A helix that mixes oily and charged side chains poses an awkward chemical problem: a binder must cover the oily ones without stranding the charged ones away from water. The site here, on a retrotransposon gag domain-containing protein from Buddleja alternifolia, is such a surface, with tyrosine, isoleucine and leucine set among glutamates and lysines. The binder is a nanobody. All structures and binding outcomes here are computed, not measured.

Target sequence: MQNFEFHFASKRKYAKSITHLFGIRQKDDENLRSFVDHFNDEALDVQGLTNEIKINLMINVLKMGPFANALIRGRPFDMEKLMVVAQKYIYVEEINELKREGRRVQKQLKDKAPETNQS

Starting binder: QVQLQESGGGLVEAGGSLRLSCLGSGLPFGLYSMGWFRQAPGKEREFVASISTDGSITNYADSVKGRFTISRDNAKNTVYLQMSSLKPEDTAVYYCAGRRFRRESVWGQGTQVTVSS

Folding the sequences together gives this model.
């Protein structure tokens, strides 16, 4: 009832806005947190967007990878659960970058001196 | 200015405990994934523990599992590392680090932990 009339009013504004969401494709070099934050921010401006539609759109515009696969296999019923899954994959990416940064420092030291094995 | 400052390092006997703190300033702390790393002389800087932005996910290096606990208090802009059952091989400079998307990583200056036998 209310949702149907709301959808009519939002449909003119919504059709333009949903096309915009398709343009927010995750780029090959875009980390997951940046994409998820950007997508969620843009989705706030789309009225009448159900959780189901929003989740489907996100899966469509994500690059292939562990997060996209997790959503396809274990599709969340709402955005709160989707964000729980997303934060896990975002966290892993962020920690992996810290690990890579630490290795780059050690590699520079190795290039100046022989490697010391301390395993 | 965005800064991380470690504290709580010192000399402790083997089998003892120590709690490290990492205070963040000038940054929206709850948006950062945080980690502790350590580096002994002549060794690579190695991962110790990490914690997600809201504290709900933690990970540990195998060498410290069951002995160390990472936690955070975002209201105080602080990450903690509770270390117990310390061994001489835990001797290192311990660094706090944080990462947020599209921002440079932030590293602290380090705090020395020395475990005597």
């Amino acid at each position: 009832m209310q949702n149907f009339e709301f959808h009519f009013a939002s449909k003119r504004k919504y059709a333009k806005s949903i096309t915009h969401l398709f343009g927010i494709r995750q780029k090959d070099d875009e980390n997951l947190r940046s994409f998820v934050d950007h997508f969620n921010d843009e989705a706030l401006d789309v009225q009448g967007l159900t959780n189901e539609i929003k989740i489907n759109l996100m899966i469509n515009v994500l690059k292939m990878g562990p997060f996209a696969n997790a959503l396809i296999r274990g599709r969340p019923f709402d955005m709160e659960k989707l964000m729980v899954v997303a934060q896990k994959y975002i966290y892993v990416e962020e920690i992996n970058e810290l690990k890579r940064e630490g290795r780059r420092v050690q590699k520079q030291l190795k290039d100046k001196a022989p490697e010391t094995n301390q395993s | 200015q965005v800064q991380l400052q470690e504290s709580g390092g010192g000399l402790v006997e083997a089998g003892g405990s120590l709690r490290l703190s990492c205070l963040g300033s000038g940054l929206p702390f709850g948006l950062y994934s945080m980690g502790w790393f350590r580096q002994a002389p002549g060794k690579e800087r190695e991962f110790v523990a990490s914690i997600s932005t809201d504290g709900s996910i933690t990970n540990y290096a195998d060498s410290v599992k069951g002995r160390f606990t990472i936690s955070r208090d975002n209201a105080k802009n602080t990450v903690y590392l509770q270390m117990s059952s310390l061994k001489p091989e835990d001797t290192a400079v311990y660094y706090c680090a944080g990462r947020r998307f599209r921002r440079e990583s932030v590293w602290g200056q380090g705090t020395q932990v020395t475990v005597s036998s």

Numbering runs sequentially along each chain, not by an antibody scheme. Mutations are always in the binder, and each trial is made on, and compared with, the best design so far.

Problem. Binder Leu31 grazes target Arg33, binder Ser33 hydrogen-bonds to target Glu94, and binder Ser52 rests on target Tyr91. Tell me whether Leu31Glu/Ser33Lys/Ser52Tyr affects binding.

Solution. It seems to: predicted binding weakens, and no reliable pose emerges. The new charges look complementary to the target, but two small serines become bulky, which may crowd the interface.

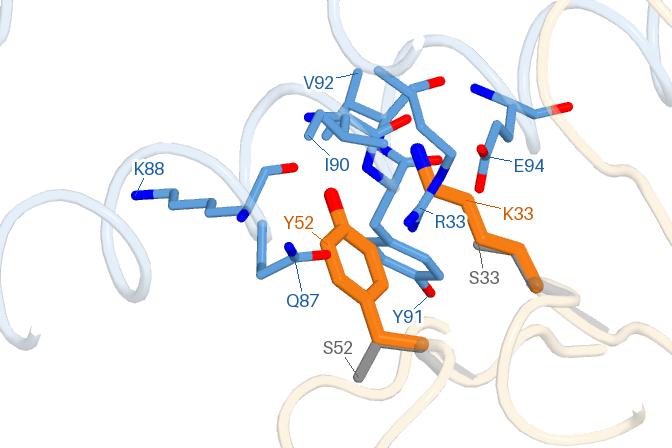
Ser33Lys/Ser52Tyr near target Tyr91 and Glu94, with old side chains gray, new ones orange and target residues blue. Dashes in these pictures mark polar contacts in a single prediction; the text follows the consensus of the predictions, so the two can differ.

Problem. In CDR2, Thr53 brushes target Arg33 and Gln87, while Ile57 packs against target Lys88 and Tyr91. Does Thr53Ser/Ile57Leu do anything to binding at all?

Solution. Yes, it is predicted to strengthen it, and both mutations are carried forward. Leu57 keeps the same partners, Ser53 makes no lasting contact, and binder Asn59 loses a hydrogen bond and packing with Tyr91. Leucine may fit the ring better, but the contacts do not explain the gain.

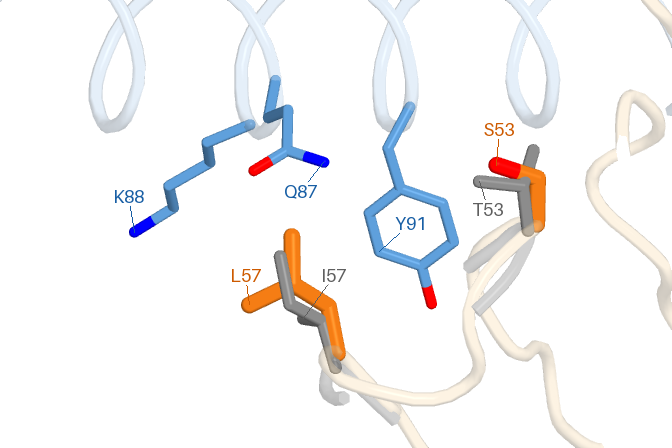
Thr53Ser/Ile57Leu with target Gln87, Lys88 and Tyr91.

Problem. Binder Met34 grazes target Ile95, Leu57 lies against target Lys88 and Tyr91, and Arg103 forms a salt bridge with target Asp28. Does Met34Ile/Leu57Gly/Arg103His hurt binding?

Solution. Yes, it hurts predicted binding. Ile34 still grazes Ile95, but Gly57 scarcely reaches Tyr91 and the salt bridge disappears. The binder's Ile51 backbone gains a hydrogen bond to Tyr91, while its Phe101 gains packing on target Arg33 and loses a backbone bond to Glu94. Uncovering the tyrosine is one plausible cost.

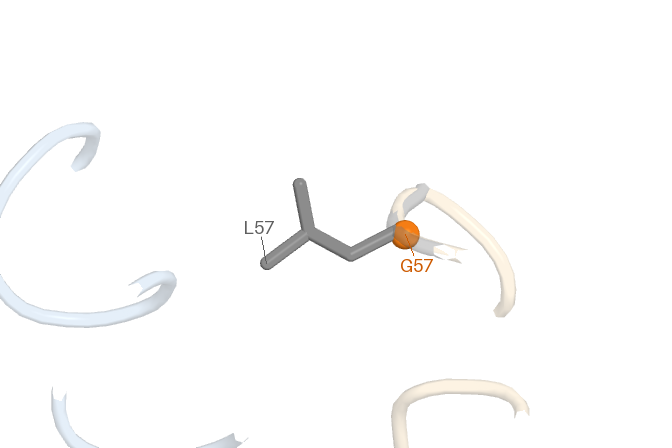
Leu57Gly, with no target residue near enough to draw.

Problem. In CDR3, Phe101 packs against target Ile90 and Glu94, and its backbone hydrogen-bonds to Glu94. State how Phe101Leu alters the interaction.

Solution. The predicted interaction is essentially unaltered, so phenylalanine stays. Leucine keeps the backbone bond and packs against target Asn31, Arg33, Glu93 and Glu94, while binder Arg100 settles against the like-charged Arg33. An aromatic ring seems optional here.

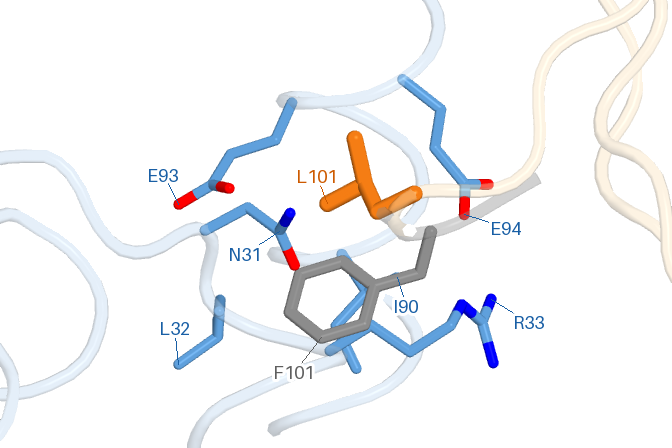
Phe101Leu among target Asn31, Arg33, Ile90, Glu93 and Glu94.

Problem. Binder Ser33 hydrogen-bonds to target Glu94, and Ser105 sits against target Glu101. Tell me whether Ser33Arg/Ser105Asn affects binding.

Solution. It seems to: predicted binding weakens sharply, with no dependable pose. Arginine could pair with glutamate in principle, but probably needs more room than serine leaves. Asn105 may share the blame.

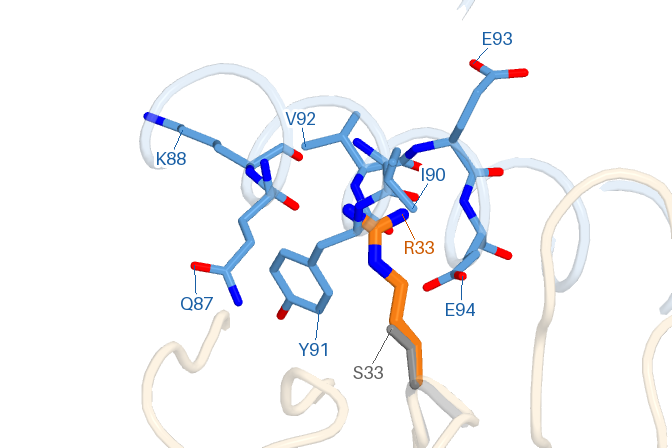
Ser33Arg near target Tyr91 and Glu94.

Problem. Binder Ile51 lightly touches target Tyr91, and Ser52 packs against it. Does Ile51Leu/Ser52Thr do anything to binding at all?

Solution. Yes, it greatly weakens predicted binding, and the pose becomes uncertain. Both changes look conservative, but threonine's extra methyl may not fit beside the ring, or leucine may shift the loop.

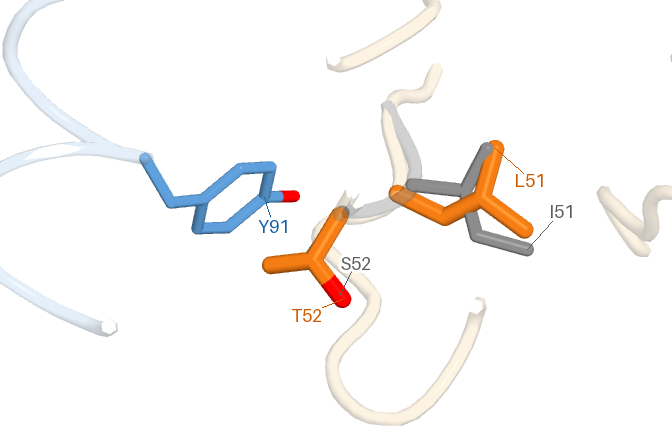
Ile51Leu/Ser52Thr beside target Tyr91.

Problem. Binder Arg100 packs against target Asp28 and hydrogen-bonds to its backbone, while Arg103 makes a salt bridge to it. Does Arg100Lys/Arg103His hurt binding?

Solution. No, predicted binding is essentially unchanged, and the pair is not kept. Lys100 only brushes target Asp29 and Glu94, and His103 only brushes Asp28. These polar links apparently add little, which suggests that the lost salt bridge was not the main cost when Arg103His accompanied Leu57Gly.

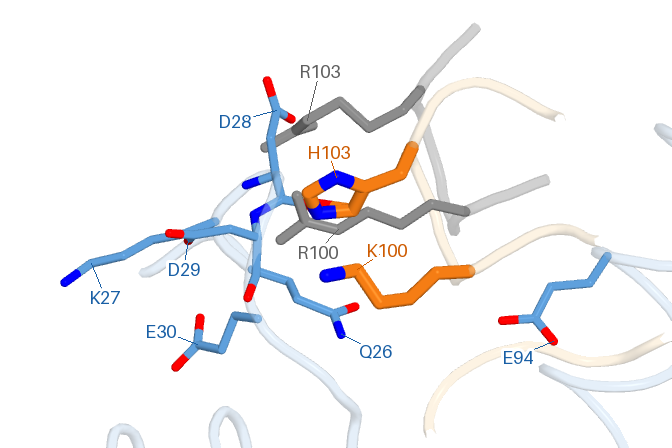
Arg100Lys/Arg103His near target Asp28, Asp29 and Glu94.

Problem. Target Tyr91 is grazed by binder Ile51, packed against by Ser52 and hydrogen-bonded by the backbone of Asn59. State how Ile51Tyr/Ser52Gln/Asn59Phe alters the interaction.

Solution. The predicted interaction is severely diminished, and no trustworthy pose remains. Three larger side chains around one ring probably overfill the space, though their effects cannot be separated.

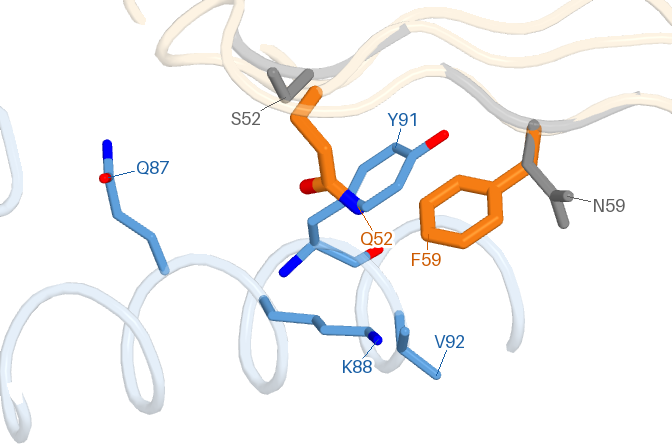
Ser52Gln/Asn59Phe near target Lys88 and Tyr91.

Problem. Binder Ser52 lies against target Tyr91. Tell me whether Ser52Val alone affects binding.

Solution. It seems to: predicted binding falls steeply, without a settled pose. This isolates position 52. Valine is shaped like threonine, and both outcomes fit a space too tight for a branched side chain, although here the missing hydroxyl could also matter.

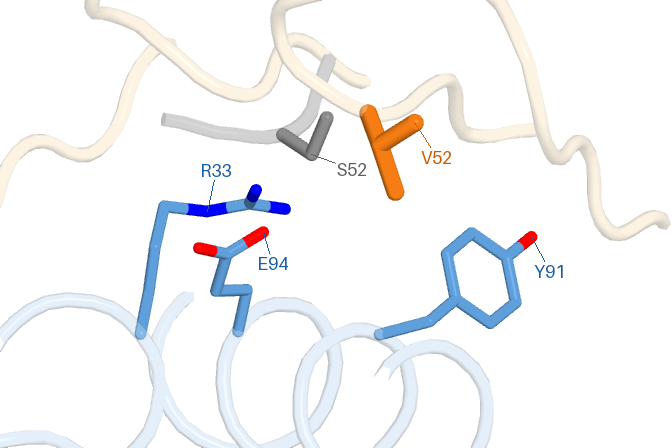
Ser52Val with target Arg33, Tyr91 and Glu94.

Problem. Binder Ser52 contacts target Tyr91, and binder Arg102 sits near the like-charged target Arg25. Does Ser52Arg/Arg102Tyr do anything to binding at all?

Solution. Yes, it weakens predicted binding, leaving the pose unresolved. Removing a repulsion could help, but any benefit may be masked by the long arginine at position 52.

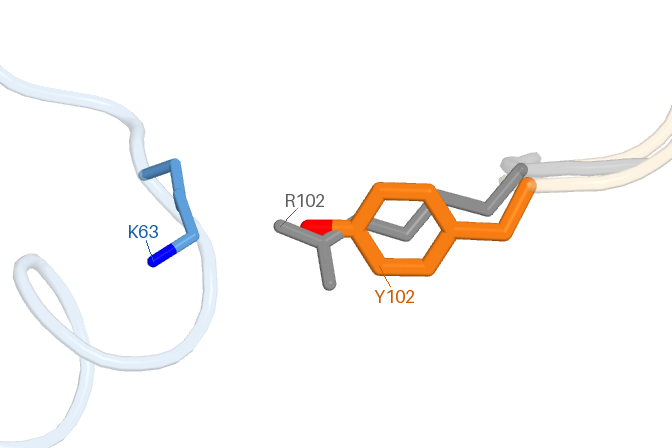
Arg102Tyr with target Lys63.

Problem. Binder Gly30 has no stable contact, the Asn59 backbone bonds to target Tyr91, and binder Arg99 packs along target Glu94, Glu97 and Leu98. Does Gly30Ser/Asn59Asp/Arg99Ile hurt binding?

Solution. No, it is predicted to help, and all three mutations are carried forward. Ser30 remains free, Asp59 keeps the backbone bond and Ile99 covers the same three residues, although binder Phe101 loses its backbone bond to Glu94. Arginine was packing without forming a salt bridge, so a compact hydrophobic group may serve as well or better. No single mutation can be credited.

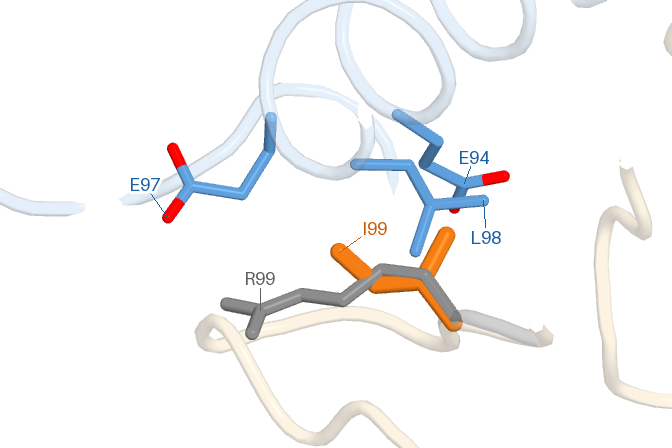
Arg99Ile against target Glu94, Glu97 and Leu98.

Problem. Binder Glu104 makes no lasting contact with the target. State how Glu104Lys alters the interaction.

Solution. The predicted interaction is diminished. Lysine makes no lasting contact either, so contacts offer no explanation. Another positive charge in an arginine-rich CDR3 might disturb the loop.

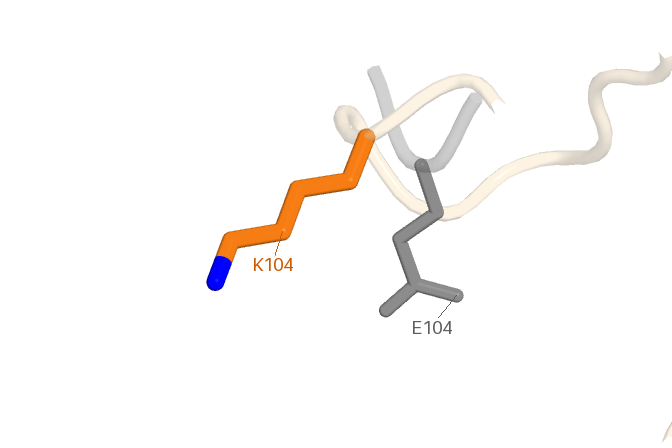
Glu104Lys, with no target residue within drawing range.

Problem. The binder's Asp59 backbone bonds to target Tyr91, its Gly98 grazes target Leu98, and its Ser105 hydrogen-bonds to target Glu101. Tell me whether Asp59Arg/Gly98Ala/Ser105Leu affects binding.

Solution. It seems to: predicted binding drops heavily, and no convincing pose is found. All three mutations add bulk, and leucine cannot hydrogen-bond to the glutamate through its side chain. Any of these could be responsible.

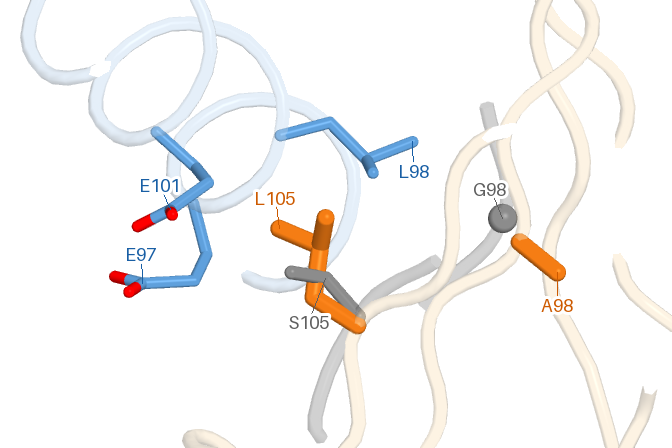
Gly98Ala/Ser105Leu near target Glu97, Leu98 and Glu101.

Problem. Binder Ser52 still packs against target Tyr91. Does Ser52Leu do anything to binding at all?

Solution. Yes, it weakens predicted binding by a wide margin, even though leucine still packs against the ring. Touching is not the same as fitting. Every replacement tried here is larger than serine and every such variant fares worse, which points to a size limit.

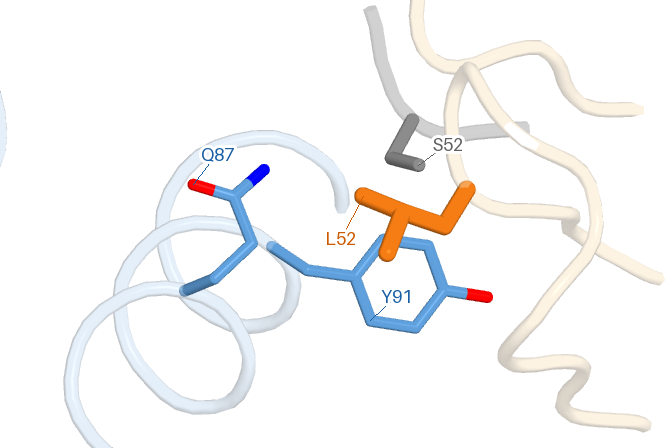
Ser52Leu beside target Gln87 and Tyr91.

Problem. Binder Ile99 covers target Glu94, Glu97 and Leu98, Arg100 grazes Glu94, and Phe101 now just brushes target Asn31 and Ser34. Does Ile99Thr/Arg100Ile/Phe101Leu hurt binding?

Solution. No, predicted binding is about the same, and the set is dropped. Thr99 packs only against Glu94 but hydrogen-bonds to its backbone, perhaps offsetting the lost coverage. Ile100 is free and Leu101 grazes Asn31. Binder Ser105 gains packing on target Glu101, while binder Glu44 leaves target Gln106.

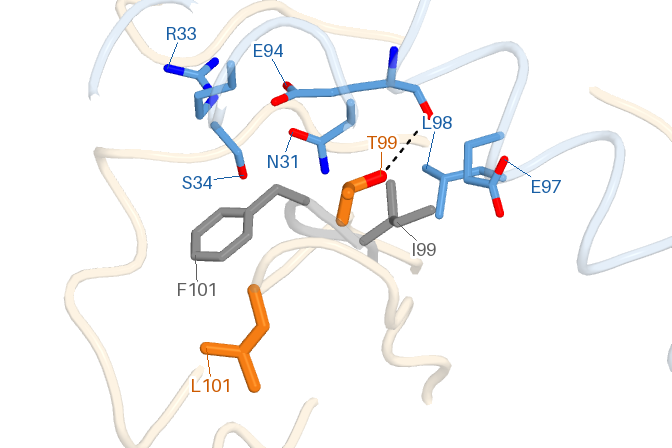
Ile99Thr/Phe101Leu near target Asn31, Glu94, Glu97 and Leu98.

Problem. Binder Ser50 makes two hydrogen bonds to target Tyr91 and packs against it and Ile95. The Asp59 backbone also bonds to Tyr91, and Phe101 brushes target Asn31 and Ser34. State how Ser50Arg/Asp59Asn/Phe101Trp alters the interaction.

Solution. The predicted interaction is greatly diminished, with no reliable pose. Asn59 was tolerated earlier, so suspicion falls on the other two, especially the arginine replacing a snug serine.

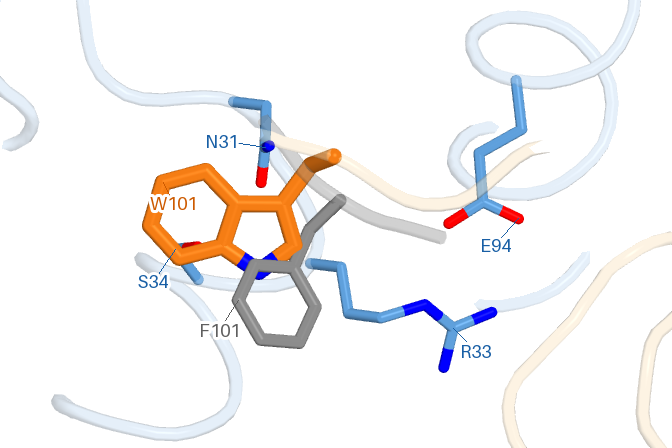
Phe101Trp near target Asn31, Arg33, Ser34 and Glu94.

Problem. Binder Arg102 now makes only glancing contact with target Asn31. Tell me whether Arg102Gly affects binding.

Solution. It seems to: predicted binding improves greatly, and the mutation is carried forward. Glycine makes no steady contact itself, but binder Phe101 now packs against Asn31, and Arg100 against target Arg33 despite their like charges. Added flexibility or reduced positive charge may let CDR3 settle closer. The earlier tyrosine here came with Ser52Arg, so it cannot separate these explanations.

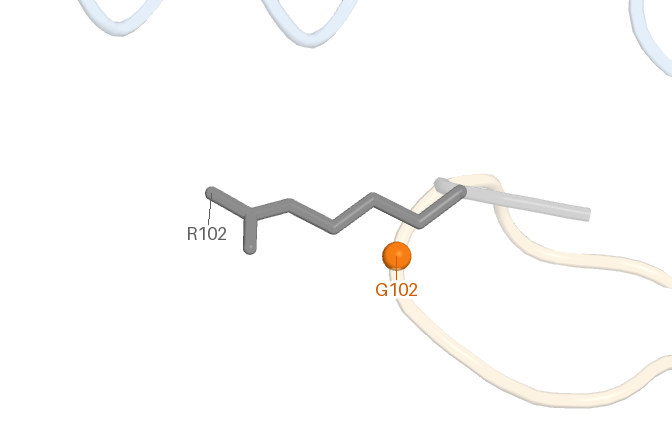
Arg102Gly, with no target residue close enough to show.

Problem. Binder Ser105 hydrogen-bonds to target Glu101. Does Ser105Thr do anything to binding at all?

Solution. Not really, it is predicted to be neutral, and serine stays. Threonine keeps the bond and adds packing against the glutamate, so either small hydroxyl side chain appears adequate.

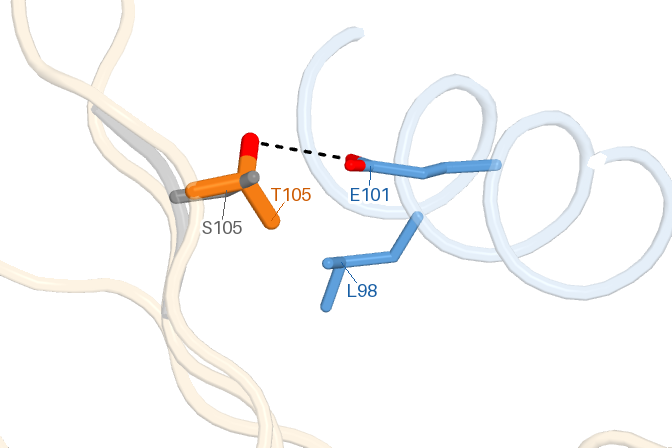
Ser105Thr beside target Leu98 and Glu101.

Problem. Binder Thr58 grazes target Tyr91, and Ile99 packs along target Glu94, Glu97 and Leu98. Does Thr58Ser/Ile99Leu hurt binding?

Solution. No, predicted binding is essentially unchanged, and neither is kept. Both new residues reproduce the old contacts, suggesting that exact shape matters little at these positions.

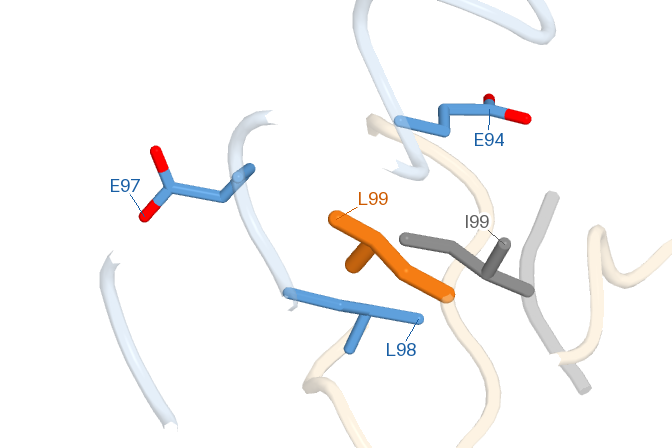
Ile99Leu against target Glu94, Glu97 and Leu98.

The best design overall carries Gly30Ser/Thr53Ser/Ile57Leu/Asn59Asp/Arg99Ile/Arg102Gly. It is predicted to bind far better than the starting nanobody, with a confidently modelled interface.

Final binder: QVQLQESGGGLVEAGGSLRLSCLGSGLPFSLYSMGWFRQAPGKEREFVASISSDGSLTDYADSVKGRFTISRDNAKNTVYLQMSSLKPEDTAVYYCAGIRFGRESVWGQGTQVTVSS

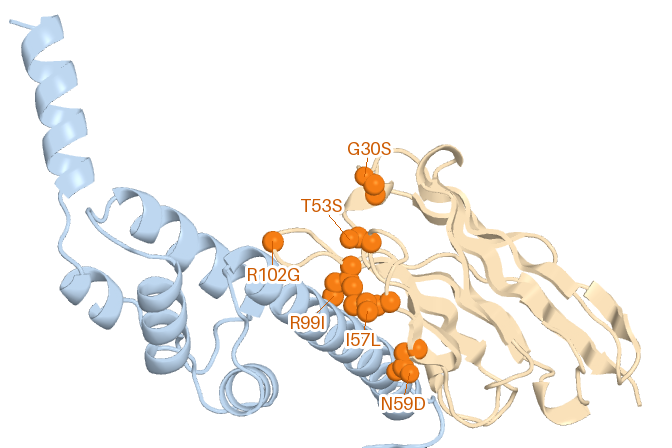
The final complex, target pale blue and binder pale orange, with side chains that differ from the start as orange spheres.

What does this target want? The predictions favor a close fit around its Tyr91: serines at binder positions 50 and 52, hydrogen bonds from Ser50 and the Ile51 backbone, and leucine at 57 covering the ring and target Lys88. Along the same helix, binder Phe37, Phe47, Ala97 and Trp107, none of them varied, together cover target Ile95, Leu98 and Lys99. The glutamates are met by neutral hydrogen-bond donors: binder Ser33 for target Glu94, and Trp107 with serine or threonine at 105 for target Glu101.

In CDR3, the predictions favor glycine at 102 and accept isoleucine, leucine or threonine at 99, and phenylalanine or leucine at 101. They argue most clearly against enlarging Ser52 or turning Glu104 into lysine. Long cationic side chains at 33 and 50 also look unwise, although these appear only alongside other mutations. Overall, the modelled interface seems to reward fit more than added charge pairs.